Designing a minibinder against a chromosome partitioning ATPase

Target, chromosome partitioning ATPase: MVKEDPDCKVISFINMKGGVGKTTLCINTADNLAQDGNKILIIDMDPQFNATQALLLQMQRQKTLSKNNNTSSDKVFSEDVKAELDSSKTYRKLSKEGKTIMQLFGSTDPNKNSLNIIMNFSDKIDFIPGDLELSSVVAGDTAGKESAINQYIIENGLDKKYNYVLIDCPPTWSILTHASLFASDYYIIPSKIDFYSSIGINSLQNKINEKLLNNFSYKQLSSARNKILINLGIIFSMTTGLMAENSIRQTVKNDFDSSIPIFNVEIPLIRSASTSFIFYSEVKDNSTYSNLTNGFNKFMSLLKTKLQNGNELKENEK

Starting binder: MTIKELKEEFNFLMSAYRFILQLNSARLDTGMTEETKERIDQLFDEVEERMEEFYEKVKEHAKSQ

A model of the two together, with the target as the first chain:
């Protein structure tokens, strides 16, 4: 008979540096996988909750903006302000009602409806909102919290409900990143091309080896579940093609540990009039974005191949 | 009043709102009094009112263009 592997893959998007396009890539990966018919859960683990803001804003924009093709930039800004206002009111309500990821770290009350933190974004995509209060979890007692996300997934059968759980990790090493990776089968490292990229990524790899893979609780889980954490590799994003970047590209790539894979594609930065989040599927027919969408689609093709090969690796090691 | 200046004012308002969200997230902590919860709700109402007033200012700017 074929495999007994779980049909759910938990994937963390992680880097020790902010501003690398991690959140945008996480959400657009979810959107691409959903278009293949997969059920996706996005977990926002960043205290800055950028993924939550982007998703809520998109939900509001879909209610108000849709098919206007004759709108001035000032009217577009006016509609953007309204969408931001309405999405912020929505988040206030979620936060006030405790319907965020913070519920996993703040209480162990077994009588709570733990599924009430899962919000529907679209037909195939759900998400768990992030929470600024996660910053207090980092500062407080972290004992036992490394398994919180994994326990939540297992106890609520989410590994039987979703084909993918995508975790948008914060840009620093903490209990939040530890808990995210503890729950993960794979991780992806979005990065810019700059001199500091190798320092951050090599540091991340050292943290994973020292803090996660050597952790007693994780070794118990890994042994009991035959679980392996697979590094899917570095994906260079927000690339410019400018002289400064080109002059260091190969040096930066050579500075990484040779065991860390690098996706053979880059996702370029597009200097549009807007700095807001973009769903790549909504600009697929726009020639201004063709390099972006081509790069992203090639990344997704490579990612899906790696995920298939990862399944074969896990099967062989059982 | 330029669109750039309006965008800068918007960024300041959003920063204030995010700060109040942080205060509100502490509501899950059992130590928060009802008086404090009401004050946080009042702060939200005040910032939301200012955001609504700002939205009207942005709409008036868009009409003048």
């Amino acid at each position: 008979m074929v495999k007994e592997d779980p049909d759910c893959k938990v994937i963390s998007f992680i880097n020790m540096k902010g501003g690398v396009g991690k959140t945008t890539l996480c959400i657009n990966t979810a959107d691409n996988l959903a278009q293949d018919g997969n059920k996706i859960l996005i977990i926002d683990m960043d205290p800055q909750f950028n993924a939550t803001q982007a998703l809520l804003l998109q939900m509001q924009r879909q209610k108000t903006l849709s098919k206007n093709n004759n709108t001035s930039s000032d009217k577009v800004f006016s509609e953007d302000v309204k969408a931001e206002l309405d999405s912020s009111k929505t988040y206030r309500k979620l936060s006030k009602e405790g319907k965020t990821i913070m519920q996993l770290f703040g209480s162990t009350d077994p009588n709570k409806n733990s599924l009430n933190i899962i919000m529907n974004f679209s037909d195939k995509i759900d998400f768990i909102p992030g929470d600024l209060e996660l910053s207090s979890v980092v500062a407080g007692d972290t004992a036992g919290k490394e398994s919180a996300i994994n326990q939540y997934i297992i106890e609520n059968g989410l590994d039987k409900k979703y084909n993918y759980v995508l975790i948008d990790c914060p840009p620093t090493w903490s209990i939040l990143t530890h808990a995210s990776l503890f729950a993960s089968d794979y991780y992806i490292i979005p990065s810019k091309i700059d001199f500091y990229s190798s320092i951050g990524i090599n540091s991340l790899q050292n943290k994973i080896n020292e803090k996660l893979l050597n952790n007693f609780s994780y070794k118990q889980l890994s042994s009991a579940r035959n679980k392996i954490l697979i590094n899917l590799g570095i994906i260079f994003s927000m690339t410019t093609g400018l002289m400064a970047e080109n002059s260091i590209r190969q040096t930066v790539k050579n500075d990484f540990d040779s065991s860390i894979p690098i996706f053979n594609v880059e996702i370029p930065l597009i200097r549009s009039a807007s700095t807001s989040f973009i769903f790549y599927s909504e600009v697929k027919d726009n020639s201004t974005y063709s390099n972006l969408t081509n790069g992203f689609n090639k990344f997704m093709s490579l990612l899906k191949t790696k995920l298939q090969n990862g399944n074969e690796l896990k099967e062989n090691e059982k | 009043m330029t669109i750039k200046e309006l965008k800068e004012e918007f960024n300041f308002l959003m920063s204030a709102y995010r700060f109040i969200l942080q205060l509100n997230s502490a509501r899950l902590d059992t130590g928060m009094t009802e008086e404090t919860k009401e004050r946080i709700d009042q702060l939200f109402d005040e910032v939301e009112e200012r955001m609504e007033e700002f939205y009207e200012k942005v709409k008036e700017h868009a009409k003048s263009q």

All structures and outcomes here are computed rather than measured, so real binding may differ.

Mutant 1. F44D replaces a phenylalanine in the binder's second helix that rests against the target's Arg92. Owing to this swap, the complex is predicted to weaken, and the starting design remains the parent. Asp44 forms salt bridges with target Arg92 and Lys96, but binder Asp45 loses its own bridge to Arg92. The new charge probably competes for an arginine that already has acidic partners, while giving up the nonpolar cover that the ring provided.

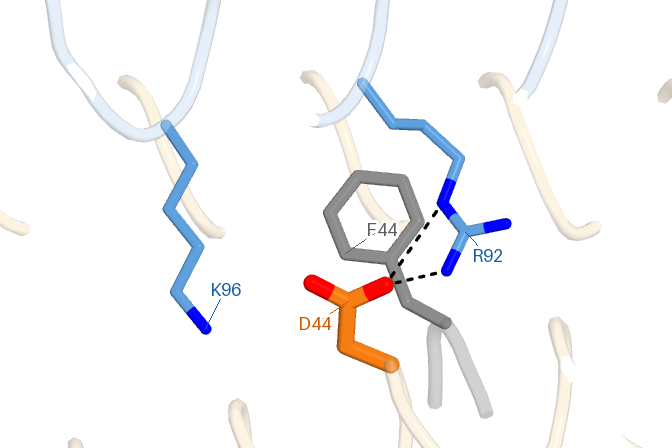
Close-up of F44D with target Arg92 and Lys96, showing the old side chain in gray, the new one in orange and the target's residues in blue. Dashes in these pictures mark polar contacts in a single prediction; the discussion ignores those that don't recur across predictions.

Mutant 2. I3Y and N24M both lie in the first helix. Ile3 packs against target Phe77, while Asn24 hydrogen-bonds to target Ser95 and touches Lys96. The variant is expected to keep about the affinity of the parent, and neither swap is kept. Tyr3 reaches target Asp74 as well as Phe77, and Met24 trades its predecessor's contacts for target Leu132. Elsewhere, binder Lys37 gains a salt bridge to target Glu133 and binder Met51 leaves target Leu85, so gains and losses may cancel.

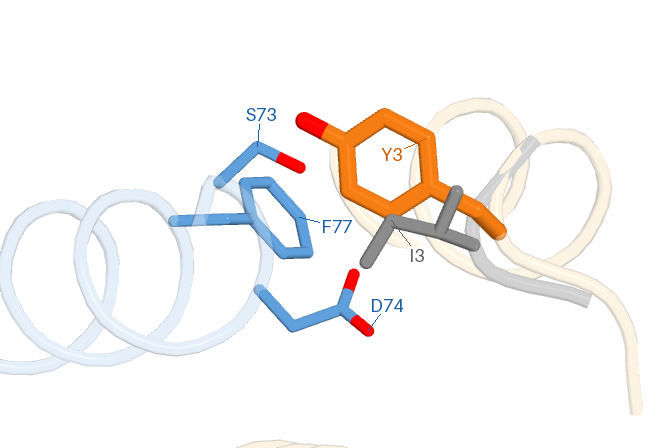
I3Y beside target Ser73, Asp74 and Phe77, with the old binder overlaid on the new pose.

Mutant 3. F44L and Y55H change two aromatic residues in the second helix: Phe44, against target Arg92, and Tyr55, against target Val81 and Lys82. With both applied, predicted binding is enhanced, and this mutant becomes the parent. Leu44 still covers Arg92. His55 keeps the tyrosine's packing partners and adds hydrogen bonds to the side chain and backbone of target Ser78. The shorter ring plausibly puts its polar atoms at the right distance from the serine, though this pair alone cannot show which swap matters.

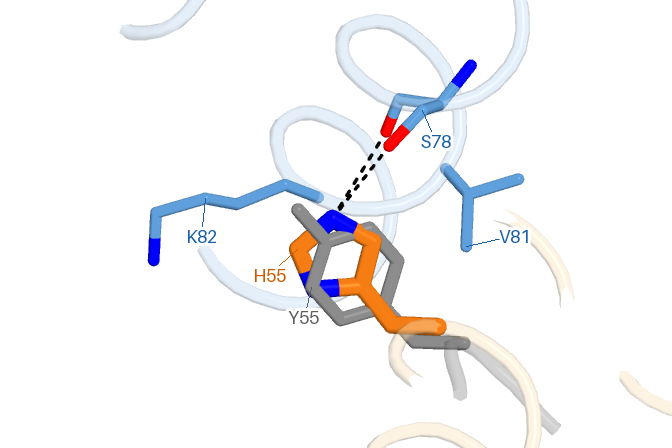
Y55H with target Ser78, Val81 and Lys82.

Mutant 4. D41H removes a second-helix aspartate that forms salt bridges with target Arg92 and Lys96 and also bonds to Arg92 through its backbone. It yields a binder modelled to grip the target less firmly, so the parent stays. His41 retains the backbone bond and hydrogen-bonds to target Arg92 and Glu133, but both salt bridges are gone. A largely neutral histidine seems a poor substitute for a negative charge beside two basic residues, even with new hydrogen bonds forming elsewhere.

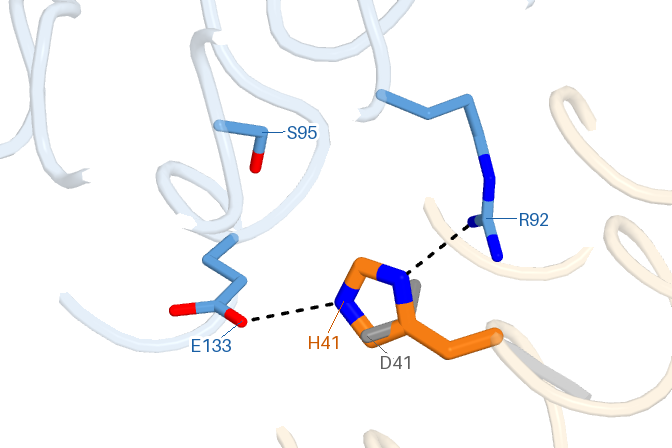
D41H among target Arg92, Ser95 and Glu133, with the old binder superposed on the new pose.

Mutant 5. Q22E changes a first-helix glutamine that only grazes target Gln48 and Leu132, and D29S changes a loop residue with no lasting target contact. Together they leave a stronger predicted binder, which becomes the parent. Glu22 settles against target Leu132, Ser29 stays clear of the target, and binder Arg18 gains a hydrogen bond to target Gln48. One helical turn from Arg18, the glutamate may help hold that arginine in place, but the two swaps are not tested separately.

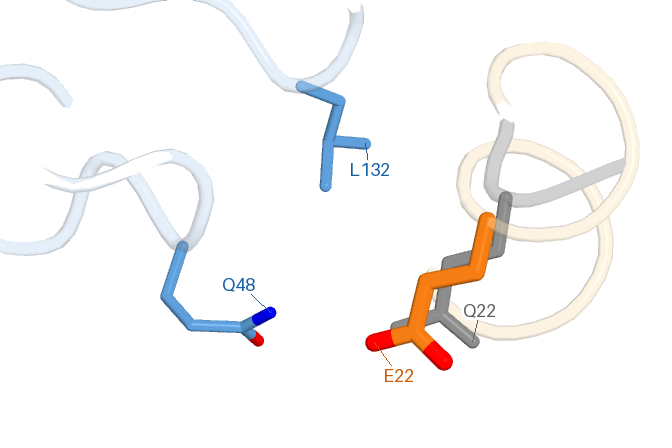
Q22E near target Gln48 and Leu132.

Mutant 6. I3M alters the first-helix contact with target Phe77, and D45K reverses the charge of a second-helix residue that forms a salt bridge with target Arg92. Owing to these swaps, the modelled complex weakens sharply, and the parent is retained. Met3 touches target Asp74 and Phe77, while Lys45 hardly meets Arg92. The binder shifts on the target, and its Tyr17, Arg18 and Ser25 lose contacts with target Ser88, Gln48 and Leu132, respectively. Repulsion between the lysine and the arginine is a likely cause.

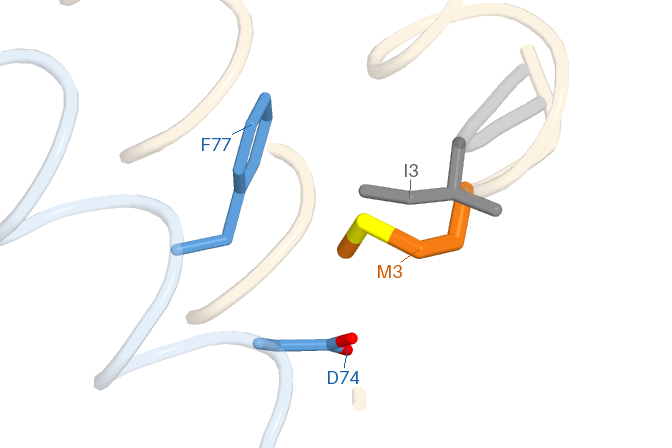
I3M with target Asp74 and Phe77.

Mutant 7. F54M replaces a second-helix ring packed against target Phe77 and Val81, and Q65K changes the binder's last residue, which just brushes target Asp74. This variant is predicted to lose affinity and is set aside. Lys65 engages Asp74 no more than the glutamine did, and Met54 makes no stable target contact. Binder Ile3 and Phe10 also lose touch with Phe77, suggesting that the rigid ring at 54 supports a nonpolar cluster that flexible methionine cannot hold together.

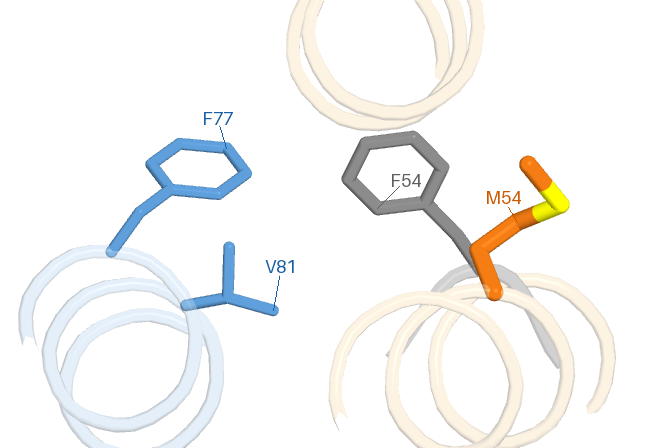
F54M next to target Phe77 and Val81.

Mutant 8. I3M now appears alone, replacing the isoleucine that lies against target Phe77. With it applied, binding is presumably maintained in the prediction, and the parent keeps Ile3. Met3 touches Phe77 and reaches target Asp74 without a clear benefit, so this end of the helix appears tolerant. The result also points to D45K as the main source of the large loss in mutant 6.

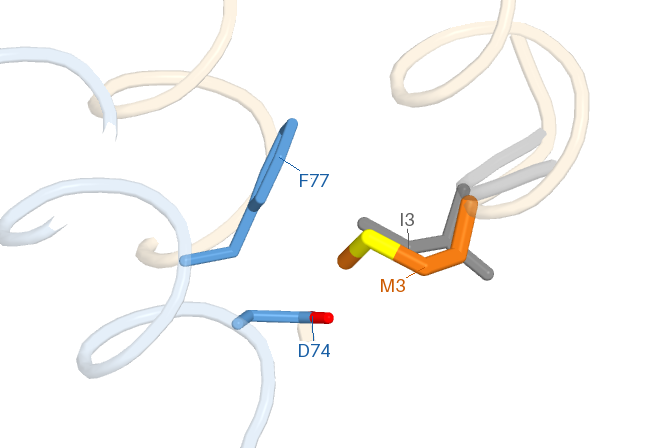
I3M alongside target Asp74 and Phe77.

Mutant 9. L21V and R27S shorten two side chains in the first helix. In the parent, Leu21 packs against target Tyr91 and Leu132, and Arg27 forms a salt bridge with target Glu133. The pair yields a binder expected to grip less firmly and is not carried forward. Val21 keeps Leu132 but trades Tyr91 for target Gln48 and Phe49, while Ser27 has no steady partner. Binder Arg18 also loses its bond to Gln48. Either the shorter reach at 21 or the missing charge at 27 could account for the decline.

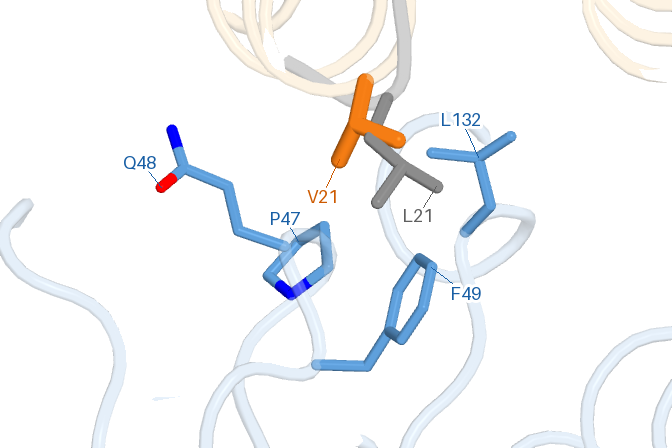
L21V with target Pro47, Gln48, Phe49 and Leu132, the old binder being overlaid on the new pose.

Mutant 10. Y17H and S25L also fall in the first helix, where Tyr17 rests on target Ser88 and Ser25 on target Leu132. They leave a much weaker binder in the prediction, and the parent stands. His17 scarcely reaches Ser88, while Leu25 still contacts Leu132. Binder Glu48 gives up its packing against target Lys89 and gains a hydrogen bond to Ser88. A smaller ring at 17 may leave a gap, or leucine may crowd position 25, but these modest contact changes do not fully explain so large a loss.

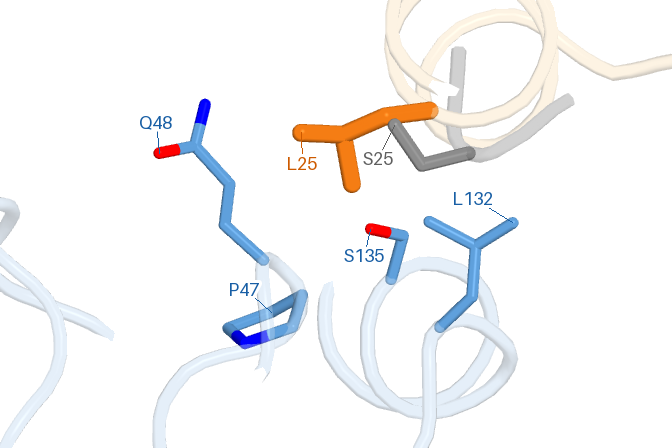
S25L near target Pro47, Gln48, Leu132 and Ser135, with the old binder superposed on the new pose.

Mutant 11. L28R replaces a leucine at the end of the first helix that touches target Glu133 and Ser136. Owing to this swap, the complex is predicted to strengthen, and the mutant becomes the parent. Arg28 still packs against Glu133 and now forms a salt bridge with it. Arginine probably suits this polar surface because its long stem preserves packing while its tip answers the negative charge.

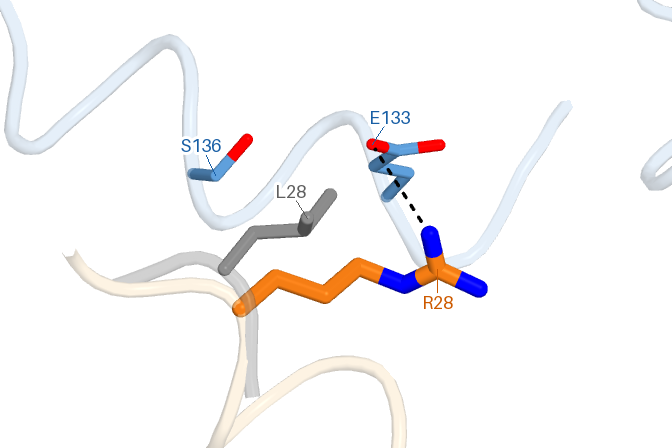
L28R with target Glu133 and Ser136.

Mutant 12. F10V shrinks a first-helix ring that contacts target Phe77, Val81 and Glu84. V58P replaces a second-helix valine lying against target Phe77 and Ser78. The variant is expected to lose much of its affinity and is dropped. No reliable bound arrangement emerges, so there are no new contacts to describe. Valine could leave a hole in the nonpolar cluster, and proline, lacking a backbone NH, could distort the helix; their separate effects are unknown.

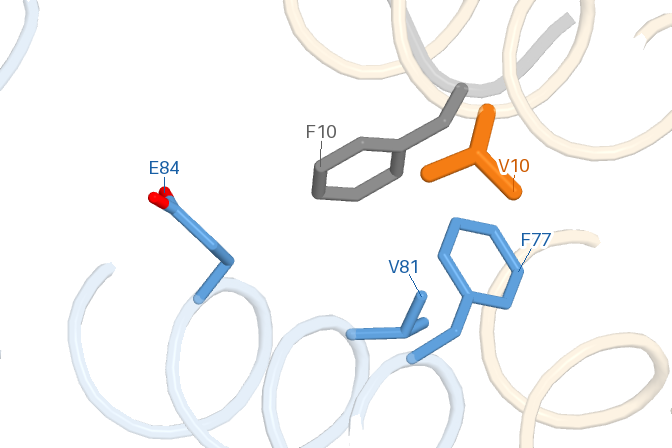
F10V with target Phe77, Val81 and Glu84.

Mutant 13. K7R exchanges one long basic residue for another where the first helix meets target Phe77. With this swap, predicted binding is maintained, and the parent keeps Lys7. Arg7 packs against the same ring, probably because both side chains offer it a similar hydrocarbon stem.

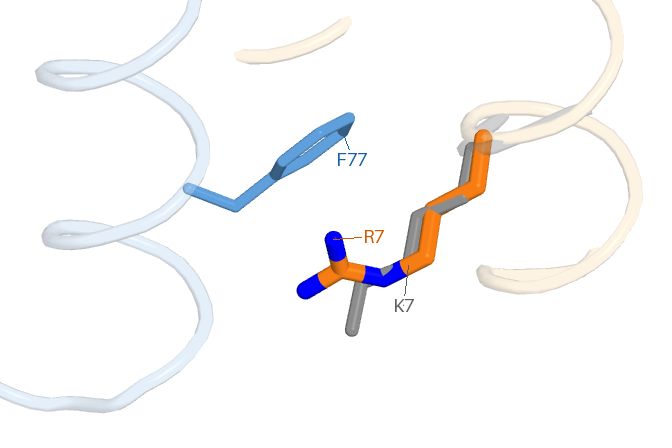
K7R beside target Phe77.

Mutant 14. K7I and E22K change two first-helix residues, Lys7 against target Phe77 and Glu22 against target Leu132. They yield a binder modelled to grip far less firmly, and neither is kept. Ile7 still meets Phe77, but Lys22 only skims target Gln48 and Leu132, and binder Arg18 loses both Gln48 and target Phe49. A positive charge at 22 may push Arg18 out of place, which would fit mutant 5, although a contribution from K7I cannot be excluded.

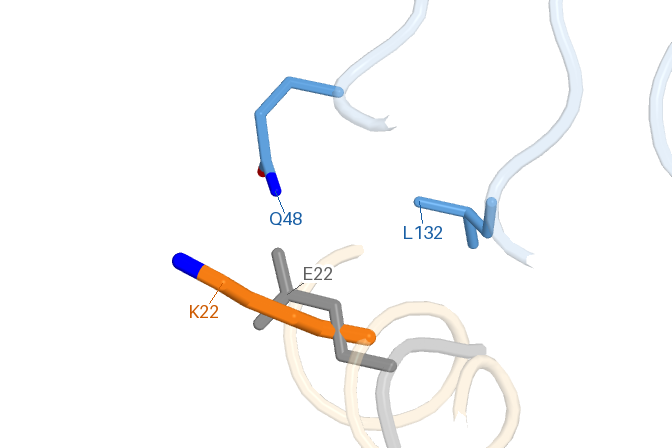
E22K near target Gln48 and Leu132.

Mutant 15. L44F restores the original phenylalanine in place of the leucine covering target Arg92. It leaves a predicted binder about as good as the parent, so Leu44 stays. Phe44 packs against Arg92 too, and binder Tyr17 gains a hydrogen bond to the backbone of target Ser88. Either large nonpolar residue seems to serve here, which suggests that Y55H supplied most of the gain in mutant 3.

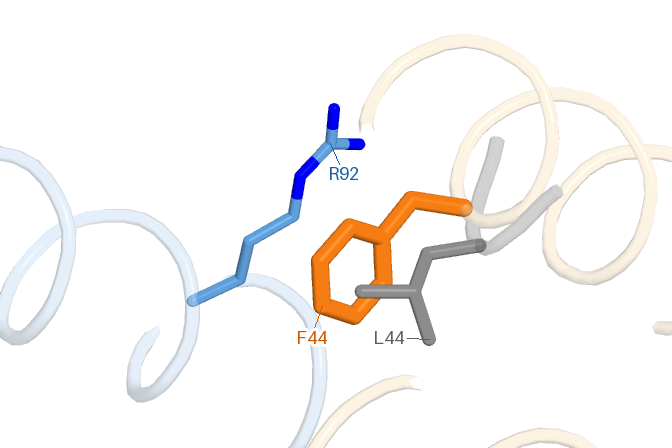
L44F against target Arg92.

The best design is mutant 11, carrying Q22E, L28R, D29S, F44L and Y55H. Its interface is modelled with confidence, and it is predicted to bind far better than the starting design.

Final binder: MTIKELKEEFNFLMSAYRFILELNSARRSTGMTEETKERIDQLLDEVEERMEEFHEKVKEHAKSQ

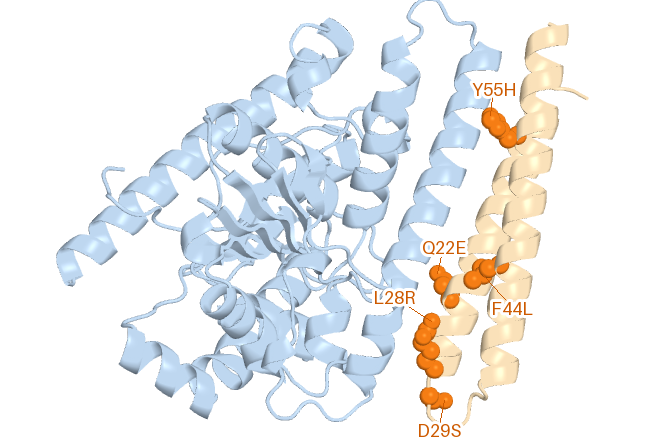
The whole final complex, with the target in pale blue, the binder in pale orange and side chains that differ from the start as orange spheres.

Against this target, the predictions favor a nonpolar cluster around target Phe77 and Val81, built from binder Phe10, Phe54 and Val58 on intact helices. Binder positions 3 and 7 tolerate some variation, and histidine at 55 adds hydrogen bonds to target Ser78. Around target Arg92, they favor acidic binder residues at 41 and 45 with leucine or phenylalanine at 44. Binder Glu48 and Glu52 also form salt bridges, to target Arg92 and Lys89, but are not varied.

Along the first helix, the predictions favor arginine at 28 facing target Glu133. Less certainly, since the evidence comes from paired swaps, they favor keeping Tyr17, Leu21, Ser25 and Arg27, with Glu22 near Arg18 as it bonds to target Gln48. They argue against aspartate at 44, histidine at 41 and lysine at 45, and probably also against lysine at 22, smaller side chains in the nonpolar cluster and proline within the second helix.